The target is a bacterial OsmC family protein.

Target sequence: MHQIVVKYEGDLRTRARHLQSGNEIVTDAPIDNHGKGEAFSPTDLASAALASCILTIMGIVGERGGMELKGTRAEVTKDMSPNPRRISSIHVKIYFKIKSR

Starting nanobody (VHH), numbered sequentially along the chain: EVQLAESGGGLVEPGGSLRLSCAASGRNSTILIMGWGRQAPGKQRELVATINTDGRALYVDSVKGRFTISRDNAKNTVYLQMNSLKPEDTAVYYCNAIYVGSGLSPSDSWGQGTQVTVSS

This is the structural model for those sequences.
Amino acid sequence: MHQIVVKYEGDLRTRARHLQSGNEIVTDAPIDNHGKGEAFSPTDLASAALASCILTIMGIVGERGGMELKGTRAEVTKDMSPNPRRISSIHVKIYFKIKSR
Amino acid sequence: EVQLAESGGGLVEPGGSLRLSCAASGRNSTILIMGWGRQAPGKQRELVATINTDGRALYVDSVKGRFTISRDNAKNTVYLQMNSLKPEDTAVYYCNAIYVGSGLSPSDSWGQGTQVTVSS
């Protein structure tokens, strides 16, 4: 039983549907790979998913431990390597929300 | 995959100080967040402090100003300096890490704990 269906819609765009919720994600190839850069690229989406997973685990640990972590953000940078074109590294920086003093 | 080893617990009088250490090990893992939790008898484990890789820290109100978390990224070690200790701080203290393991697998880990007892 499928959890997600992804369709190629042409023009280097895809549409992924999460079947249980009906939510969708659209990707577009990046400008440096023949796309228009008008949505997450597939590799940007992969990089964002890693950061989302980290923040979700942090949230679970925080809720169970009684620490308020709402407002924490992550800045994500991917590095691409050629031959073949691939993600070589994903850099994730975590910023806790600063409370005055 | 990440293994955590706490040390530095003990018996101390009220107003005293202790410094806890936690060494993290594990191949092919990148540790992003480290922290300390504690569990007193009959209570749920609570987080007391957490720290990211660039040294920014958060504390719960009950320890703010008394406890200081720090980390040494070269040694993959996190520390908890505990000052002005109170009997209410008596608990088993656990080290925590949030990390990315092999295969880009995010996870968390807790150590076995070190006992801190504050009594006259």

All structures and binding effects described here come from computation, and none has been measured.

Problem: Binder Leu58, in CDR2, rests against target Phe96. What does L58I do?

Solution: Predicted affinity is essentially unchanged. Ile58 keeps Phe96 and also reaches target Met67, so the two similar hydrophobic side chains appear interchangeable here. The starting design remains the current lead.

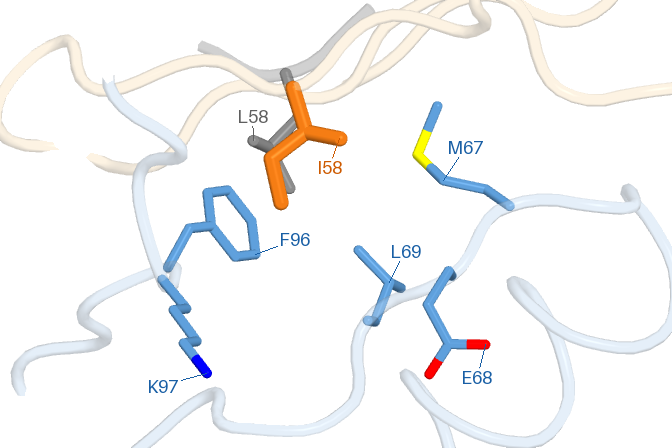
L58I near target Met67, Leu69 and Phe96, with the old side chain in gray, the new one in orange and target residues in blue. The close-ups each come from a single predicted structure, whose polar contacts are dashed; the text follows the consensus of the predictions, so the two can differ.

Problem: Binder Leu32, in CDR1, touches Ile54 on a target helix. How does L32K fare?

Solution: The substitution is predicted to be neutral and is not kept. Lys32 still meets Ile54 and adds a hydrogen bond to the backbone of target Val92. Its long hydrocarbon stem can probably stand in for leucine.

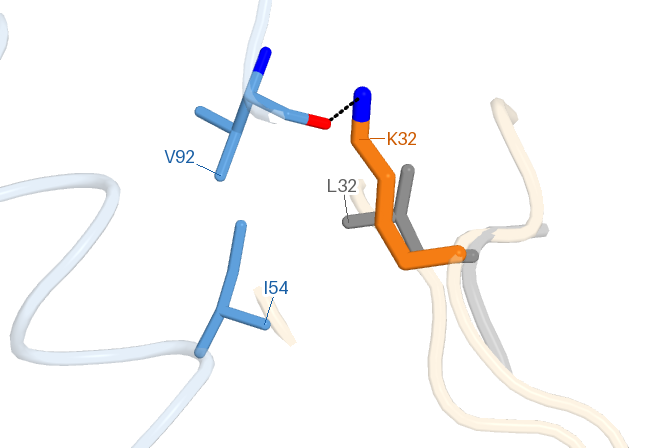
L32K beside target Ile54 and Val92.

Problem: In CDR2, binder Asn52 hydrogen-bonds to the target's Ile94 backbone and, like binder Leu58, touches target Phe96. In CDR3, binder Ile98 lies against target Ile57, Met58 and Val61. What follows from N52F+L58G+I98W?

Solution: Predicted affinity falls sharply, and the mutant is dropped. No reliable bound arrangement emerges. The aromatic rings may crowd the interface while glycine removes a contact, but the effects cannot be separated.

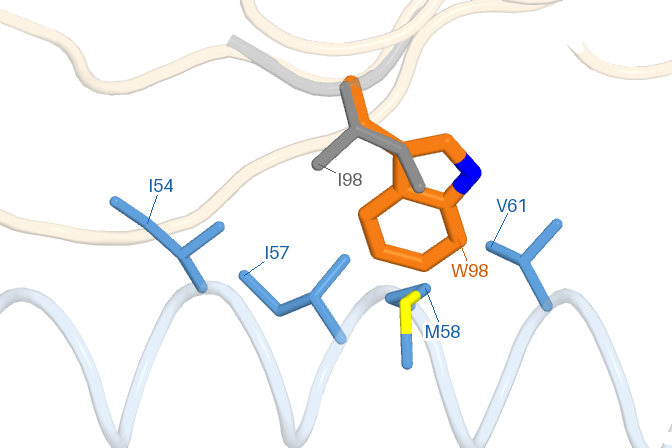
I98W laid onto the earlier design's pose, with target Ile54, Ile57, Met58 and Val61.

Problem: Binder Thr53 in CDR2 has no stable target contact, binder Ile98 covers target Ile57, Met58 and Val61, and binder Leu104 in CDR3 grazes target Leu50 and Ile90. What about T53L+I98T+L104V?

Solution: This mutant is predicted to bind far more weakly and is set aside. Its position on the target is uncertain. A smaller, polar threonine might suit the hydrophobic helix face poorly, though either other substitution could be responsible.

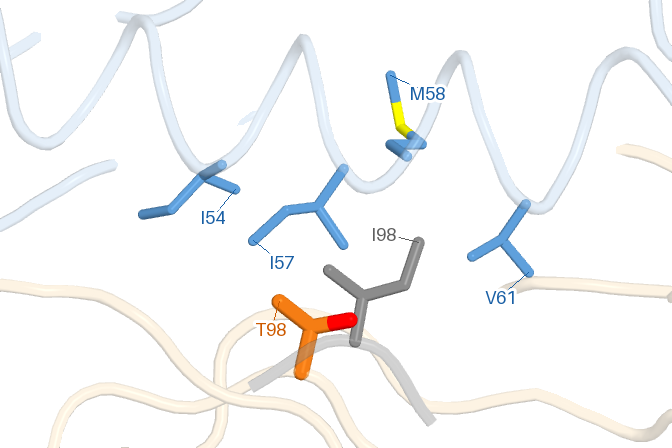
I98T with target Ile54, Ile57, Met58 and Val61.

Problem: Binder Asn52 touches target Phe96 and hydrogen-bonds to the backbone of target Ile94. What happens with N52P alone?

Solution: N52P is predicted to improve binding, and the mutant becomes the current lead. Pro52 gives up the hydrogen bond but nestles against Ile94 and Phe96, while binder Asp54 gains contact with target Tyr95. The compact, nonpolar ring probably suits these hydrophobic neighbors and may also steady CDR2.

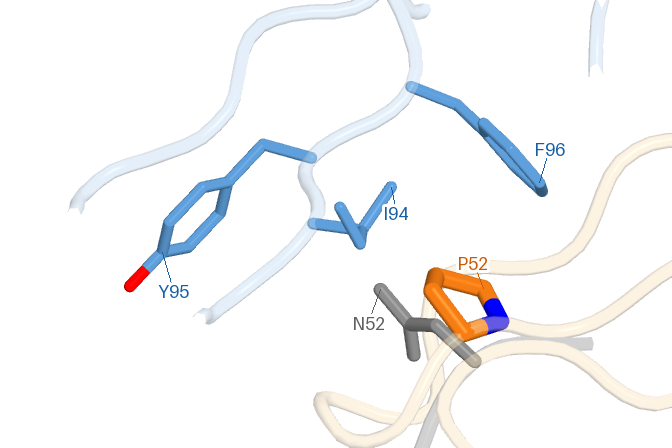
N52P beside target Ile94, Tyr95 and Phe96.

Problem: With Pro52 in place, binder Leu32 touches target Ile54 and Val92. What does L32K do in this setting?

Solution: Predicted affinity holds about level, so the current lead stays. Lys32 retains Ile54 but not Val92, and binder Asp54 loses target Tyr95. Neither lost contact seems essential.

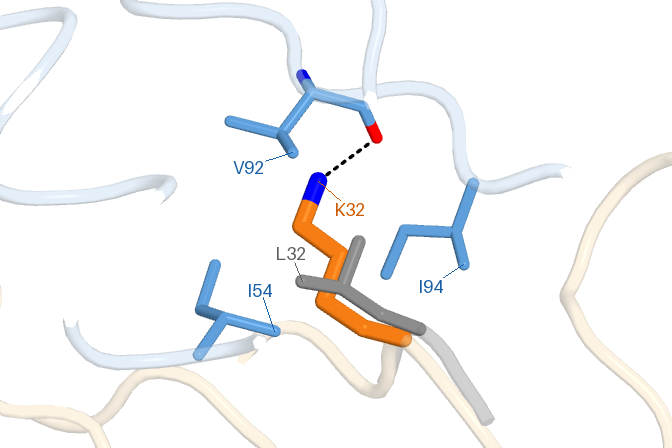
L32K with target Ile54, Val92 and Ile94.

Problem: Binder Pro52 sits against target Ile94 and Phe96. What is the effect of P52W?

Solution: The substitution is predicted to be strongly deleterious, and proline stays. The complex cannot be modelled with confidence. Tryptophan is probably too bulky for a site that accommodates asparagine or proline.

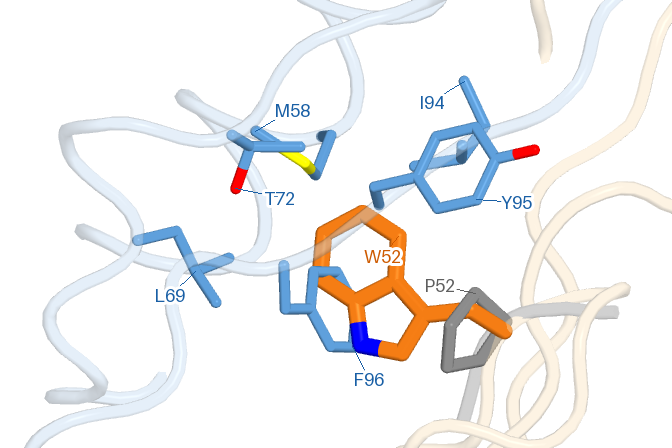
P52W laid onto the earlier design's pose, among target Met58, Leu69, Ile94, Tyr95 and Phe96.

Problem: Binder Asp54, in CDR2, touches target Tyr95. How does D54L fare?

Solution: Predicted affinity drops steeply, so aspartate stays. There is no dependable structure to inspect. Aspartate often stabilizes tight turns and is comfortable in water, and leucine may serve this loop poorly in both respects.

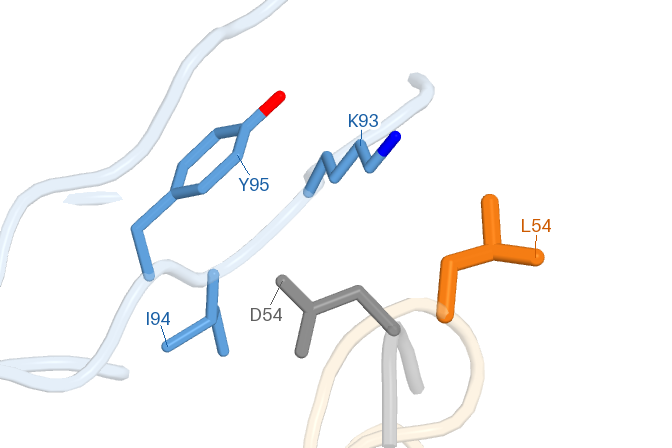
D54L near target Lys93, Ile94 and Tyr95.

Problem: Binder Pro106, in CDR3, meets Leu50, Cys53 and Ile54 on the target helix. What does P106A do?

Solution: Predicted affinity rises, and the current lead now carries N52P+P106A. Ala106 keeps Cys53 and Ile54 but no longer reaches Leu50. Since contact is lost, the gain may come from a less constrained backbone or an easier fit against the helix.

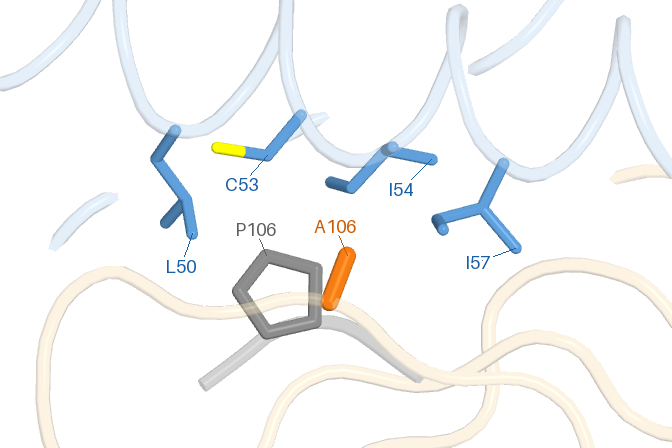
P106A against target Leu50, Cys53, Ile54 and Ile57.

Problem: Binder Asp54 still touches target Tyr95. What does D54L do alongside Ala106?

Solution: It is again predicted to be very harmful and is not kept. Leu54 lies against target Lys93 instead of Tyr95, and binder Leu58 picks up target Met67. Placing a nonpolar group beside a lysine, where an acid could offer a complementary charge, may be part of the cost.

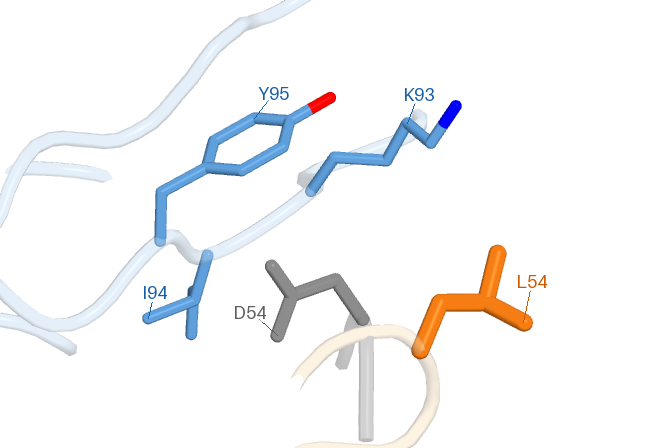
D54L beside target Lys93, Ile94 and Tyr95.

Problem: Binder Asp54 has an aromatic neighbor in target Tyr95. What happens with D54F?

Solution: The mutant is predicted to bind more weakly, and the current lead stands. Phe54 does not stack with Tyr95 and only brushes target Ile94, although binder Leu58 gains target Met67. Together with leucine, this suggests that hydrophobic bulk is a poor replacement for the small acid.

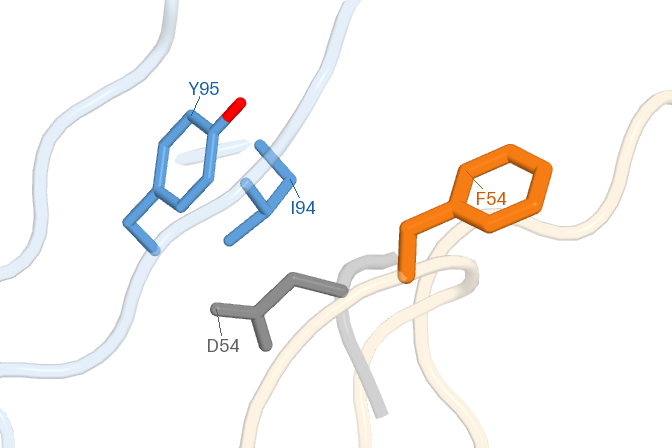
D54F near target Ile94 and Tyr95.

Problem: Binder Ala106 touches target Cys53 and Ile54. What is the result of A106L?

Solution: A106L is predicted to impair binding severely and is discarded. The mutant finds no well-defined placement. CDR3 probably runs too close to the helix here to admit leucine.

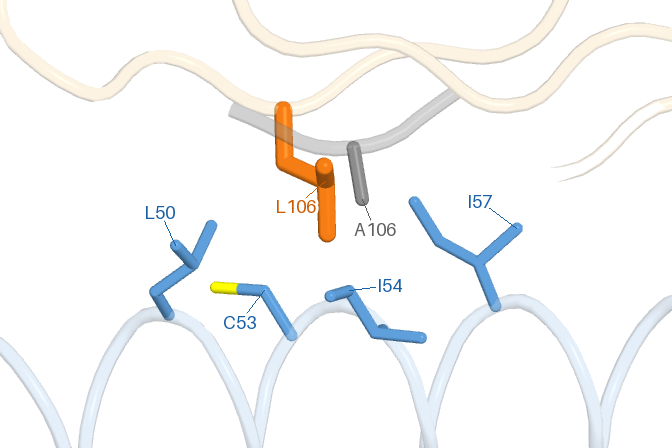
A106L with target Leu50, Cys53, Ile54 and Ile57.

Problem: Binder Arg56, in CDR2, leans on the target's Ile98. What does the charge reversal R56E do?

Solution: It is predicted to be harmless but no real help, leaving the current lead in place. Glu56 keeps the same partner, which suggests that this contact depends little on charge. Elsewhere, binder Ala106 gains target Ile57 and binder Asp54 loses target Tyr95.

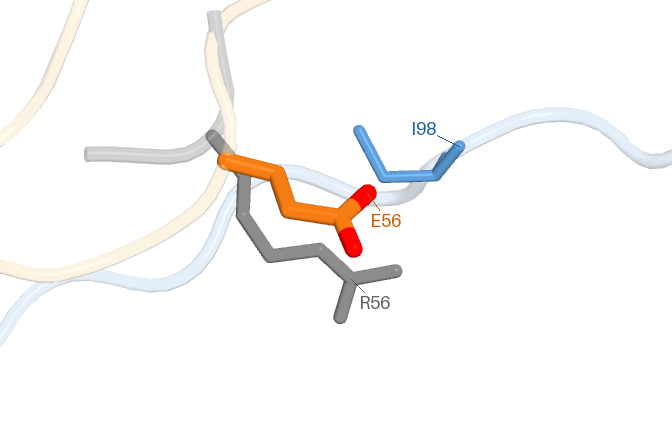
R56E beside target Ile98.

Problem: Binder Leu32 touches target Ile54 and Val92, binder Thr50 in CDR2 touches target Met67 and Phe96, and binder Asp108 in CDR3 touches target Ile57 and Val61. How does L32W+T50A+D108E fare?

Solution: Predicted affinity falls, and none of these is kept. Trp32 adds target Leu50, Ala50 loses Met67, and Glu108 trades Ile57 for a salt bridge with target Arg64. Binder Ala106 shifts from target Ile54 to Ile57, and binder Asp54 leaves target Tyr95. The new contacts may come at the expense of the overall fit, but no single substitution can be blamed.

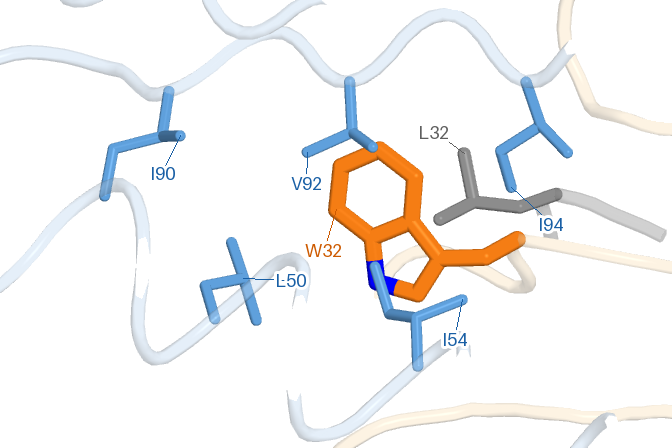
L32W among target Leu50, Ile54, Ile90, Val92 and Ile94.

Problem: Binder Thr50 lies against target Met67 and Phe96. What about T50I?

Solution: The substitution is predicted to be neutral, so threonine stays. Ile50 keeps both partners and extends to target Leu69, while binder Arg56 loses target Ile98. There seems to be room for a larger branched side chain, with no net reward for filling it.

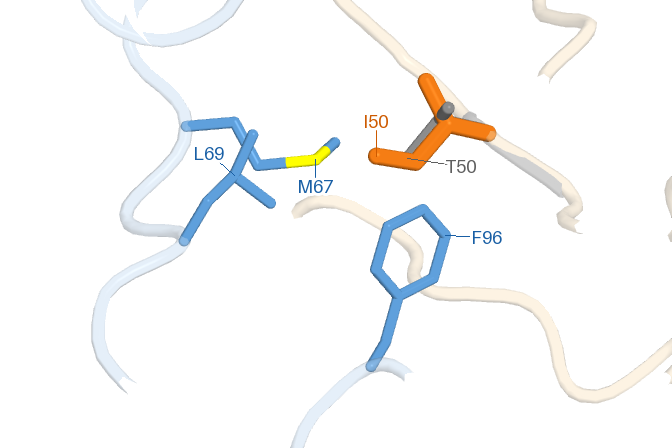
T50I with target Met67, Leu69 and Phe96.

Problem: Binder Leu32 touches target Ile54 and Val92, binder Arg56 touches target Ile98, and binder Leu58 touches target Phe96. What happens when L32K+R56E+L58I are combined?

Solution: The combination is predicted to be beneficial and joins N52P+P106A in the current lead, although each substitution looked neutral alone. Lys32 keeps only Ile54, Glu56 skims Phe96, and Ile58 spans Phe96 and target Ile98. Binder Asp54 moves from target Tyr95 to Lys93, forming a salt bridge, while binder Thr50 loses target Met67 and binder Pro52 loses target Ile94. A small resettling of CDR2 may explain the gain, but this mutant cannot apportion the credit.

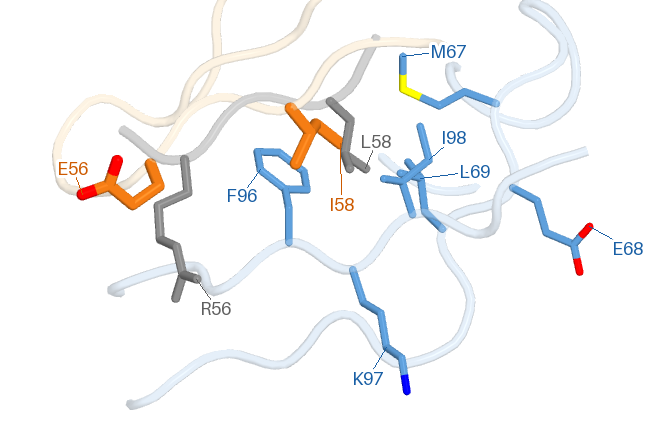
L58I and R56E near target Met67, Phe96, Lys97 and Ile98.

Problem: Binder Ile58 touches target Phe96 and Ile98, binder Leu104 now touches target Ala46 and Leu50, and binder Asp108 touches target Ile57 and Val61. What does I58P+L104V+D108Y do?

Solution: The mutant is predicted to bind much more weakly and is not carried forward. Pro58 retains only Phe96, Val104 exchanges Ala46 for target Ala49, and Tyr108 keeps the aspartate's partners. These modest shifts hardly explain so large a loss. Proline may distort the binder's backbone, but its effect is not isolated.

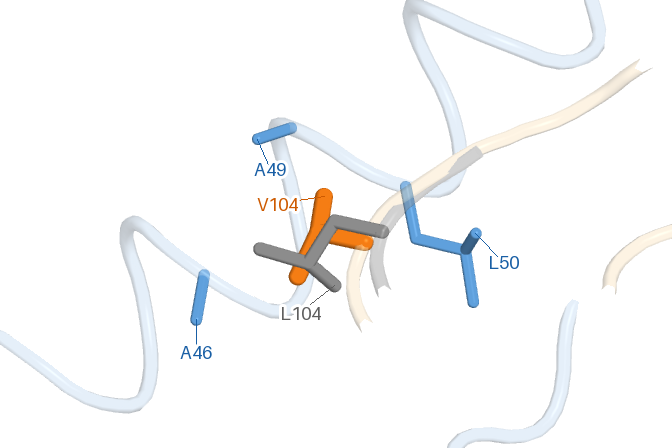
L104V beside target Ala46, Ala49 and Leu50.

Problem: Binder Ala106 sits against target Cys53 and Ile54. What is the effect of A106Q?

Solution: Predicted affinity falls a long way, and alanine stays. Gln106 touches Cys53 and target Ile57 instead of Ile54, and binder Leu104 loses target Ala46. With both polar glutamine and nonpolar leucine faring badly, size is the likely common problem.

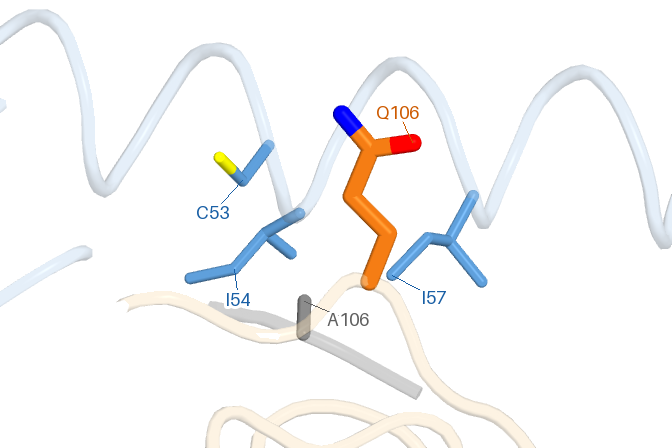
A106Q against target Cys53, Ile54 and Ile57.

Problem: Binder Lys32 touches target Ile54. What does the reversion K32L do?

Solution: The reversion is predicted to impair binding, so lysine stays. Leu32 also touches Ile54, and binder Leu104 loses target Ala46, but these contacts offer little explanation. Lysine's contribution appears to depend on the accompanying substitutions, since it made no clear difference in earlier backgrounds.

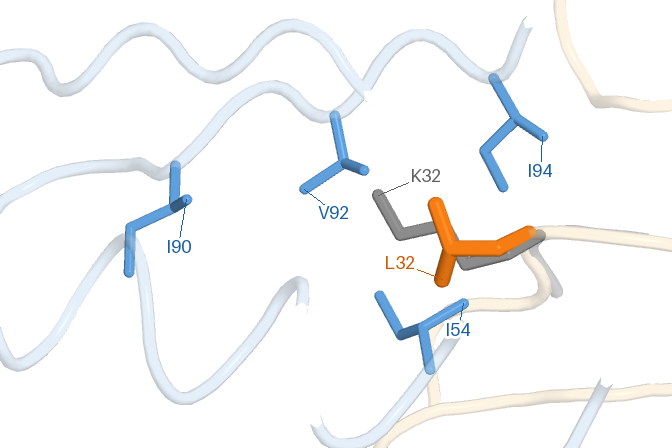
K32L with target Ile54, Ile90, Val92 and Ile94.

The best design overall carries L32K+N52P+R56E+L58I+P106A. It is predicted to bind far more tightly than the starting nanobody, with moderate confidence in the modelled interface.

Final sequence: EVQLAESGGGLVEPGGSLRLSCAASGRNSTIKIMGWGRQAPGKQRELVATIPTDGEAIYVDSVKGRFTISRDNAKNTVYLQMNSLKPEDTAVYYCNAIYVGSGLSASDSWGQGTQVTVSS

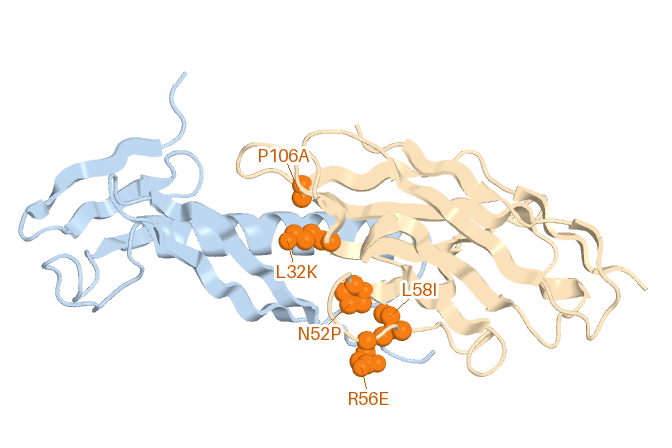
The whole final complex, with the target in pale blue, the binder in pale orange and the side chains that differ from the start as orange spheres.

The predictions favor a binder that covers a largely hydrophobic surface with closely fitting side chains. Along the target helix, binder Leu104, Val100, Ala106, Ile98 and Asp108 from CDR3 cover the stretch from Ala46 to Val61, joined by binder Lys32 at target Ile54. Binder Ile33 bridges target Met58, Ile94 and Phe96. Framework Leu47 meets target Val61, Gly65 and Met67 and forms a backbone hydrogen bond with Gly65. Binder Ile33, Leu47 and Val100 are never varied, and binder positions 98, 104 and 108 change only in combinations, so their preferences rest mainly on the modelled contacts.

Around target Phe96, the predictions favor compact proline at binder position 52, threonine or isoleucine at 50, and leucine or isoleucine at 58. They also favor aspartate at binder position 54, within reach of target Lys93, and little more than a methyl group at 106. Lysine is preferred at binder position 32 once Glu56 and Ile58 are present, which shows that individually neutral substitutions can be worth combining.

The predictions disfavor tryptophan at binder position 52, large hydrophobic residues at 54, and long side chains at 106, whether polar or not. On this target, added bulk and extra contacts are poor guides to predicted affinity, and a small side chain that fits is often the better choice.